# Nanobody mutations against succinyl-CoA:3-ketoacid coenzyme A transferase subunit B

The target is succinyl-CoA:3-ketoacid coenzyme A transferase subunit B from a Bacillota bacterium.

Target sequence: MDATILGALEVDQTGSIANWAIPFAEGKYLPGMGGAMDLVGGARKVIAILQHCDKQGGSKILRTCSLPLTGRGVVSTIITELAVFRVDSEGLVLEELTEDMTVEELRSVTDAEFRVPPGGPRRYDTGA

Starting nanobody, numbered sequentially along the chain: EVQLVESGGGLVQAGGSLRLSCVASGIGARLYAMAWYRQPPGNERDWVATIILRDTGYADSVKGRFTVSRDNAKNTLYLQMNSLEPEDTATYYCWDMINQIWGQGTLVTVSS

The predicted pose of the binder on its target:
């Protein structure tokens, strides 16, 4: 896999991320901000993986990160247990949505703005 | 709470094959971003394979021999292990990257 995988405390709609690298993927640890910046220049995927909401129910997918950044504008894909977002020059696009949730419900738990592609997002079948 | 349960481990001769399963259950259990790790006796936990959405990645030591896959309808992650070697002996764990939850592990022993 030619991608770098980051665990995140927060990620925002510009693709900025506050966290530390996930040590368990082939994409290696990303120390601080240095490794993430190299990936932007190298046209590699940077995937942020996180739970959608914090322990208090607040969105971790934000309009703007509130914590010190570990990478600015480096994330291309955001994956949560609810959804998959792609980051482009205009912000987030909802590519996949869990089968037991509507787009409207997703918006109610997501601070960041996102667009819905023509025909809607794909559904992830969980076997439920 | 998300729970992961591995199975399919056992004793196998070198050159043999095993398929490991990791069944995910509980509210929020998804297979979007999953990995297999292994811990050889007396050693640290090593990355084996990753499946994120439709993309897969493998450690060099297992490329061409191991295949990760999932069946979303059964909420089950698989690791097909072929051409097993004694060095593959380890406890194998599945890991849910989103929920940061490990399974309990399943032991694979490869005899020469």
């Amino acid at each position: 896999m030619d991608a770098t995988i980051l665990g995140a405390l927060e990620v925002d709609q510009t693709g900025s991320i506050a966290n530390w690298a996930i040590p368990f993927a082939e994409g290696k640890y990303l120390p601080g901000m240095g490794g993430a910046m190299d990936l932007v220049g190298g046209a590699r995927k940077v995937i942020a993986i996180l739970q959608h909401c914090d322990k208090q129910g607040g969105s971790k997918i934000l309009r703007t990160c509130s914590l010190p950044l570990t990478g600015r504008g480096v994330v291309s894909t955001i994956i949560t247990e609810l959804a998959v977002f792609r980051v482009d020059s205009e912000g987030l696009v909802l590519e996949e949505l869990t089968e037991d949730m509507t787009v409207e419900e997703l918006r109610s738990v997501t601070d960041a703005e996102f667009r819905v592609p023509p025909g809607g997002p794909r559904r992830y079948d969980t076997g439920a | 709470e998300v729970q992961l349960v591995e199975s399919g481990g056992g004793l196998v001769q070198a050159g043999g094959s095993l398929r490991l399963s990791c069944v995910a259950s509980g509210i929020g259990a998804r297979l979007y971003a999953m990995a297999w790790y292994r811990q050889p006796p007396g050693n640290e936990r090593d990355w084996v394979a990753t499946i994120i959405l439709r993309d897969t990645g493998y450690a060099d030591s297992v490329k061409g021999r191991f295949t990760v896959s999932r069946d979303n309808a059964k909420n089950t992650l698989y690791l097909q292990m072929n051409s097993l070697e004694p060095e593959d002996t380890a406890t194998y764990y599945c890991w849910d990257m989103i929920n940061q939850i490990w399974g309990q592990g399943t032991l694979v022993t490869v005899s020469s």

All structures here are computer models, and the binding outcomes drawn from them are predictions, not measurements.

Candidate 1. With I98F in the binder's CDR3, the predicted association with the target seems to deteriorate. The original isoleucine rests against target I49, Q51, T80 and E81, where two strands give way to loops. The phenylalanine variant cannot be placed on the target with confidence, so its contacts are unknown, although the ring may be too bulky for the site. The starting design remains the incumbent, the best design so far.

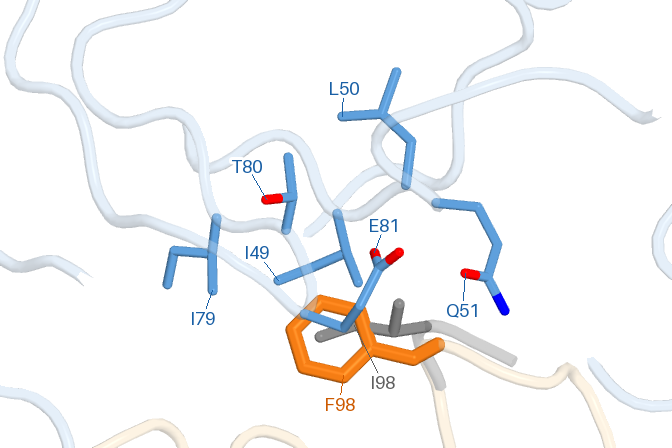
Binder mutation I98F near target I49, Q51, T80 and E81, with the old side chain in gray, the new one in orange and target residues in blue. The close-ups each come from a single predicted structure, whose polar contacts are dashed; some don't hold up in repeat predictions, and the text doesn't count them.

Candidate 2. What R30H and I98R together produce is much weaker predicted binding. In the incumbent, R30 of CDR1 lies against target E81 and Y124, hydrogen-bonds to T98 and the E81 backbone, and forms a salt bridge with D100. Histidine is shorter and mostly uncharged, while arginine at 98 brings a charge to a site occupied by hydrocarbon. No reliable complex emerges, and either change could be responsible. Both are dropped.

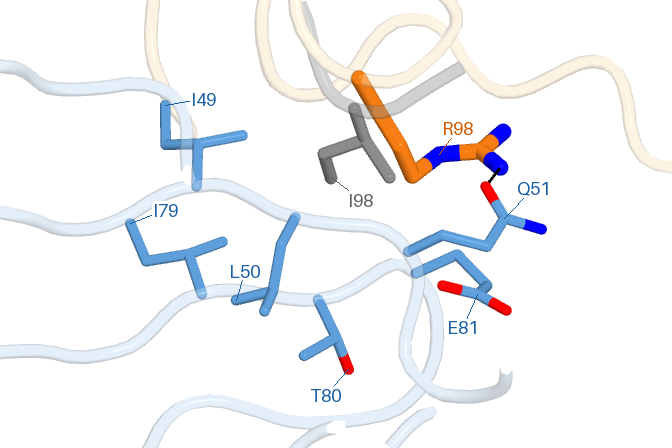
Binder mutation I98R near target I49, Q51, T80 and E81.

Candidate 3. Y32R with Y58V: a better predicted binder. In CDR1, Y32 lies against target I79, V84 and Y124. Arginine keeps the I79 and Y124 contacts, adds hydrogen bonds to the backbone of T80 and E81, and takes over the salt bridge to target E96 from binder R54. Its long stem and charged tip appear to suit a site that combines nonpolar surface with an acid. Position 58, in CDR2, has no consistent target contact with either residue, so the contacts point to R32, though the pair does not isolate it. Both mutations enter the new incumbent.

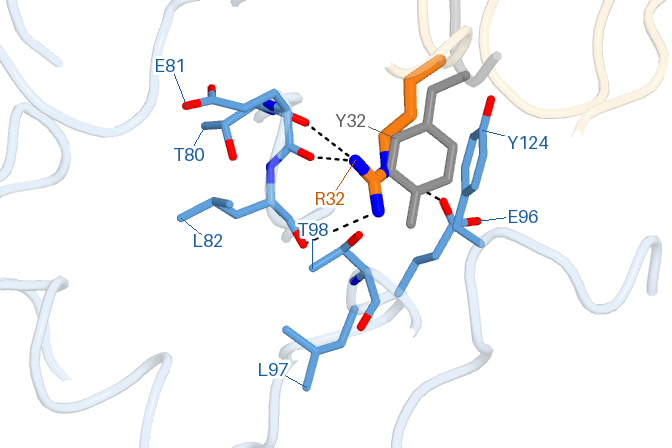
Binder mutation Y32R near target T80, E81, E96 and Y124.

Candidate 4. If R32L and L53K are made, the binder is expected to bind the target worse. Leucine at 32 retains only the contact with target Y124. In CDR2, L53 sits against the hydrophobic strand residues I79 and V84 of the target; lysine keeps I79 and pairs with E96, but comes close to the like charge of R122. The binder moves, and its R30 and L31 lose their hold on Y124. A bridge to E96 from this position evidently does not make up for the combined losses, and the incumbent stays.

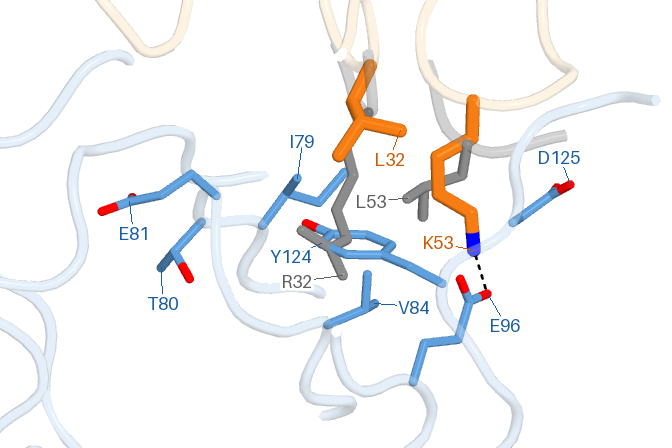
Binder mutations R32L and L53K near target I79, V84, E96 and Y124.

Candidate 5. With R30K and R32L in CDR1, the predicted association seems to hold. K30 keeps the hydrogen bond to target T98, trades Y124 for E81 and T126, and forms a salt bridge with D100. L32 touches E81 and Y124 but cannot make the polar bonds of arginine. The binder settles differently, losing the hydrogen bonds from its L31 and N72 to Y124, while its R54 regains E96. The new salt bridges may offset the losses. Neither mutation is retained.

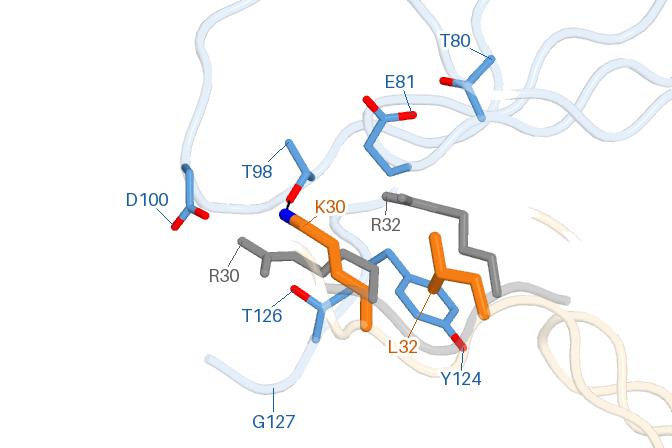
Binder mutations R32L and R30K near target E81, T98, D100, Y124 and T126.

Candidate 6. What Q100L produces is essentially unaltered predicted binding. This CDR3 glutamine has no lasting contact with the target, and leucine only grazes target F24. Elsewhere, binder W47 exchanges F24 for M33, and binder A73 gains a main-chain hydrogen bond with target T126. Position 100 seems too peripheral for the added hydrophobicity to matter, and the incumbent keeps glutamine.

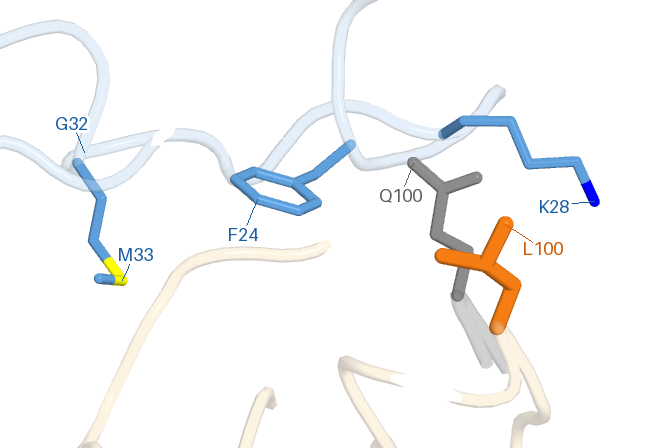
Binder mutation Q100L near target F24 and M33.

Candidate 7. I98M: a far worse binder, by prediction. The contacts of this CDR3 isoleucine with target I49, Q51, T80 and E81 give way to a complex too uncertain to interpret. Methionine is hydrophobic and similar in volume, but it is unbranched and flexible, which suggests that the site depends on shape as well as nonpolar character. The mutation is discarded.

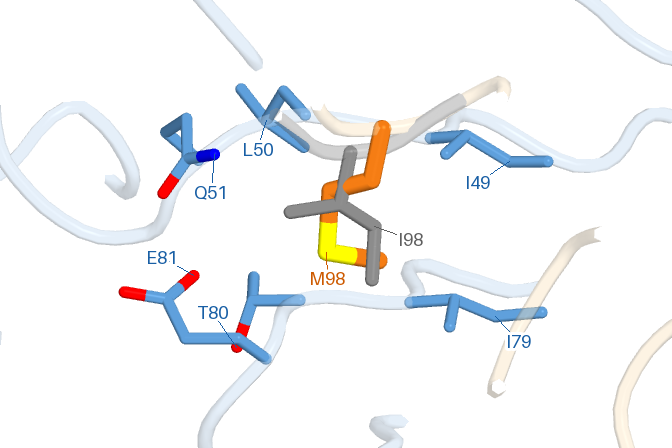
Binder mutation I98M near target I49, Q51, T80 and E81.

Candidate 8. If I98V is made, the binder is predicted to bind about equally well. Valine still meets target I49, T80 and E81, and its backbone hydrogen-bonds to Q51. Binder A33 loses contact with I49, and binder W47 with F24, at no clear cost. Valine shares isoleucine's branch at the beta carbon, a plausible reason it is tolerated where methionine and phenylalanine are not. With no gain, the incumbent keeps I98.

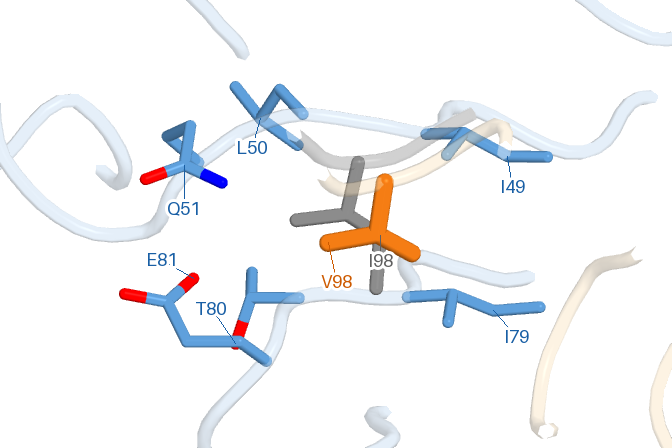
Binder mutation I98V near target I49, Q51, T80 and E81.

Candidate 9. With R54G and T56I in CDR2, the modelled association appears to hold. Neither original residue engages the target consistently in the incumbent, where R32 holds the bridge to E96. Glycine adds no contact, isoleucine merely brushes target M1, and binder A73 comes to rest against target G127. These side chains seem to contribute little in this setting, and the pair is not carried forward.

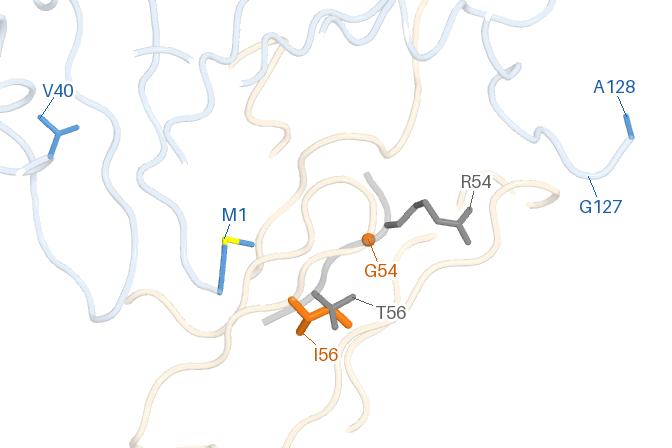
Binder mutations T56I and R54G near target M1, V40, G127 and A128.

Candidate 10. What G28H produces is tighter predicted binding. Lacking a side chain, this CDR1 glycine makes only a glancing contact with target E81. Histidine lays its ring against E81 and L82, both in a target loop, while binder W47 loses its contact with F24. The gain plausibly comes from covering more of that loop with a ring suited to both polar and nonpolar neighbors. H28 joins the incumbent.

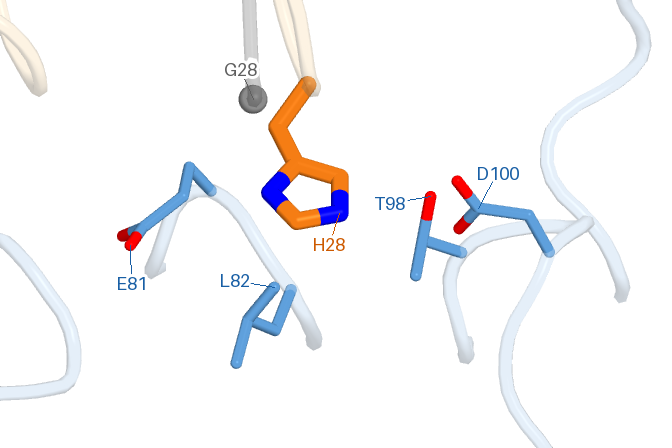
Binder mutation G28H near target E81 and L82.

Candidate 11. M97F: no appreciable change in predicted binding. In CDR3, M97 lies against target I49, and phenylalanine preserves that contact while also reaching I5. This hydrophobic strand surface accepts either a flexible chain or an aromatic ring, but the extra contact brings no evident benefit. M97 stays.

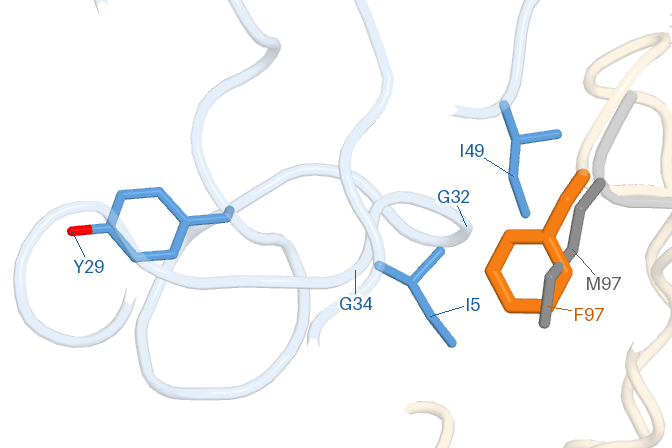
Binder mutation M97F near target I5 and I49.

Candidate 12. If R32L is made alone, the binder is expected to bind worse. Leucine keeps target Y124 but gives up I79, the hydrogen bond to the E81 backbone and the salt bridge with E96. The binder shifts, and the backbone of its L31 no longer bonds to Y124. Binder R54 picks up E96 without making good the loss. This result isolates the value of R32, which is retained, and hints that K30 compensates in candidate 5, although that design also lacks H28.

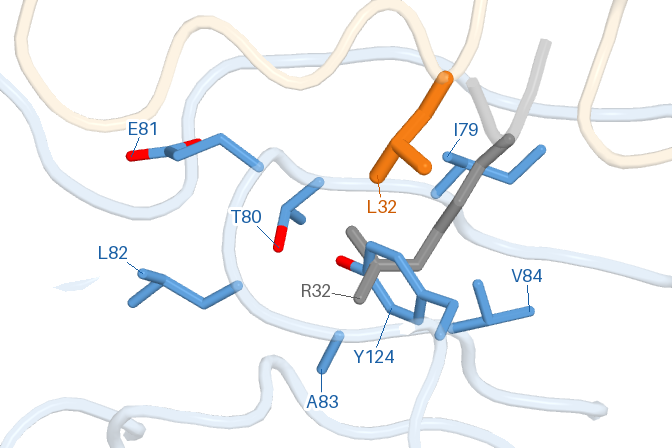
Binder mutation R32L near target I79, E81 and Y124.

Candidate 13. With A33P in CDR1, the predicted association seems to deteriorate sharply. Alanine touches target I49, and proline touches both I49 and I79. However, the binder is displaced, and its neighboring R32 loses the hydrogen bond to the E81 backbone. Proline restricts the main chain and removes an amide hydrogen, which may disturb the presentation of R32 at a cost greater than any gain in packing. The incumbent is unchanged.

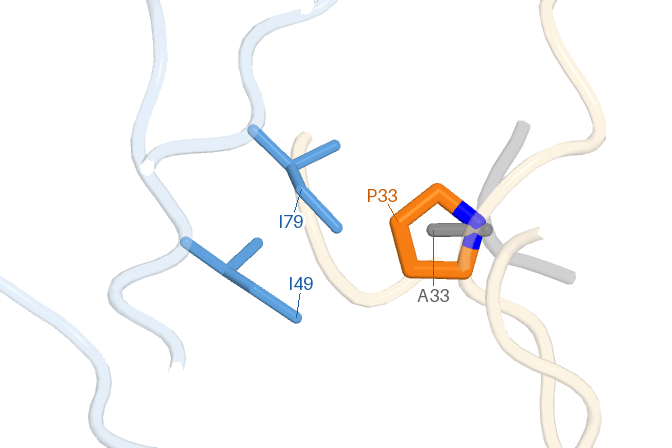
Binder mutation A33P near target I49 and I79.

Candidate 14. What I98L produces is much weaker computed binding. In the incumbent, this CDR3 isoleucine contacts target I49, Q51, I79, T80 and E81. Leucine keeps I49, I79 and T80, adds L50 and bonds to Q51 through its backbone, but loses E81 as the binder changes position. The two residues are isomers, so the likely cause is shape, with the branch now one carbon farther from the main chain. I98 is kept.

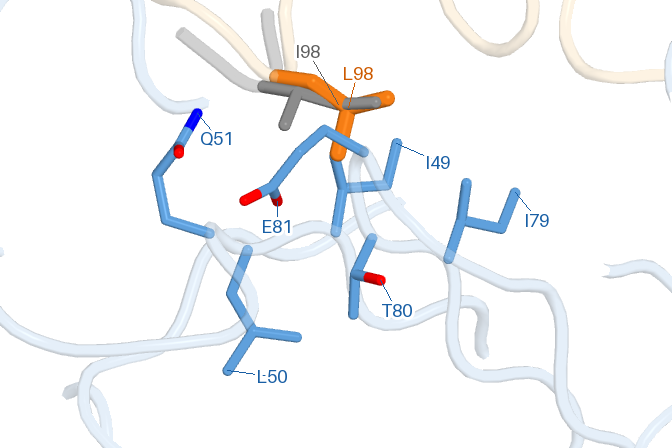
Binder mutation I98L near target I49, L50, Q51, I79, T80 and E81.

Candidate 15. N99Y: a better binder, as modelled. The CDR3 asparagine hydrogen-bonds to target Q51. Tyrosine gives up that bond and instead lies against both Q51 and E81. A broad ring covering these loop side chains appears to be worth more than the hydrogen bond, polar though the surface is. Y99 is carried into the new incumbent.

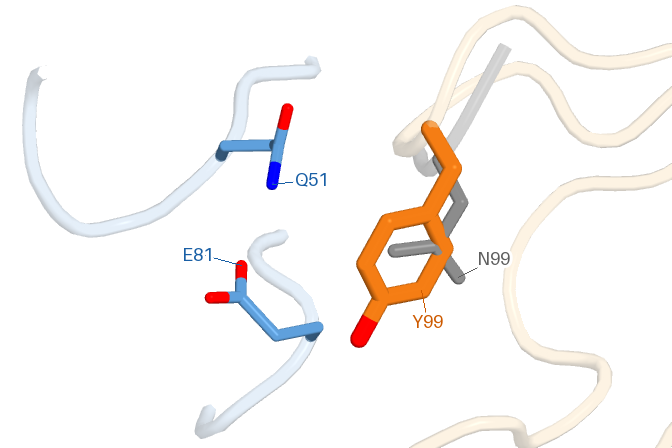
Binder mutation N99Y near target Q51 and E81.

Candidate 16. If R32T is made, the binder is predicted to bind worse. Threonine at this CDR1 position retains target I79 but loses Y124, the E81 backbone and E96, presumably because it is short and uncharged. The binder reorients, breaking the hydrogen bonds from its L31 and N72 to Y124. Binder H28 gains target T98 and binder R54 again bridges to E96, but these do not compensate. R32 remains.

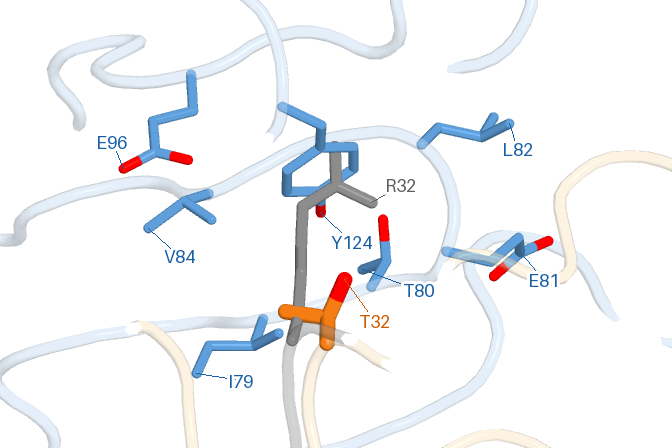
Binder mutation R32T near target I79, E81, E96 and Y124.

Candidate 17. With R32Y and R54I, the modelled association seems to deteriorate greatly. Tyrosine recovers its original contacts with target I79, V84 and Y124, but has neither the E81 backbone bond nor the E96 salt bridge. In CDR2, isoleucine removes a like-charge approach to target R122 and skims V40, which binder D55 now also contacts. Since R54 takes over E96 in several variants lacking R32, removing both arginines may leave that acid without a partner. The individual effects are not separated, and both mutations are dropped.

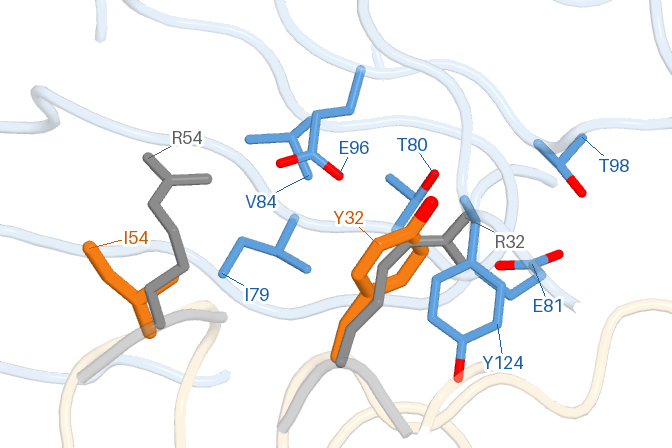
Binder mutations R32Y and R54I near target I79, E81, V84, E96 and Y124.

Candidate 18. What I98F produces in the present incumbent is much weaker predicted binding. The CDR3 ring contacts target I49, I79, T80 and E81, but loses Q51, and the binder moves. Binder H28 leaves E81 and L82, and binder R30 leaves Y124. New salt bridges from R30 to target D100 and from R54 to target E96 do not rescue the complex. The bulky ring seems to fit only at the expense of CDR1, and the incumbent stands.

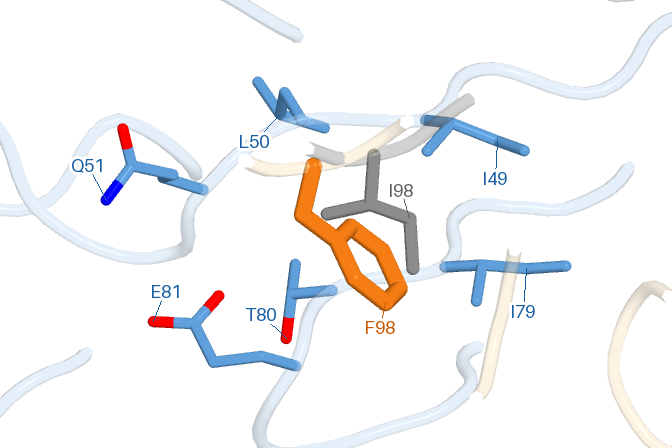
Binder mutation I98F near target I49, Q51, I79, T80 and E81.

The best design overall is candidate 15, which carries G28H, Y32R, Y58V and N99Y. It is predicted to bind far better than the starting nanobody, and its interface is modelled with confidence.

Final sequence: EVQLVESGGGLVQAGGSLRLSCVASGIHARLRAMAWYRQPPGNERDWVATIILRDTGVADSVKGRFTVSRDNAKNTLYLQMNSLEPEDTATYYCWDMIYQIWGQGTLVTVSS

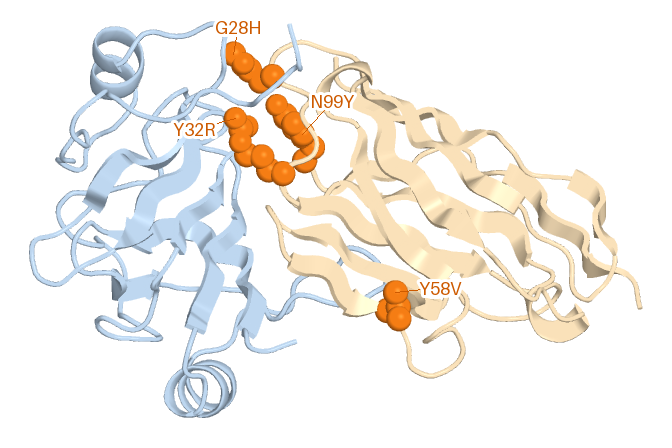
The final complex, with the target in pale blue, the binder in pale orange and the side chains that differ from the start as orange spheres.

Against this target, the predictions favor a binder that covers the hydrophobic strand residues I49, I79 and V84 while engaging the E81 loop, E96 and Y124. Arginine is preferred at binder position 32, where it lies along I79 and Y124, bonds to the E81 backbone and pairs with E96. Position 98 calls for a compact, beta-branched hydrophobic residue, either isoleucine or valine. Rings are favored on either side of target E81, with histidine at 28 also covering L82 and tyrosine at 99 also covering Q51.

In the best model, binder A33, I52, L53 and M97 supply further nonpolar contacts, and phenylalanine serves about as well at 97. Binder R30, the L31 backbone and framework N72 hold target Y124, and R30 also pairs with E99. Positions 54, 56 and 100 show little effect in the variants that keep R32.

The predictions disfavor leucine, methionine or phenylalanine at 98, proline at 33, leucine or threonine alone at 32, and the joint loss of the arginines at 32 and 54. They also suggest that a new contact is of little value when it displaces the binder and loosens the hold of CDR1 on target E81 or Y124.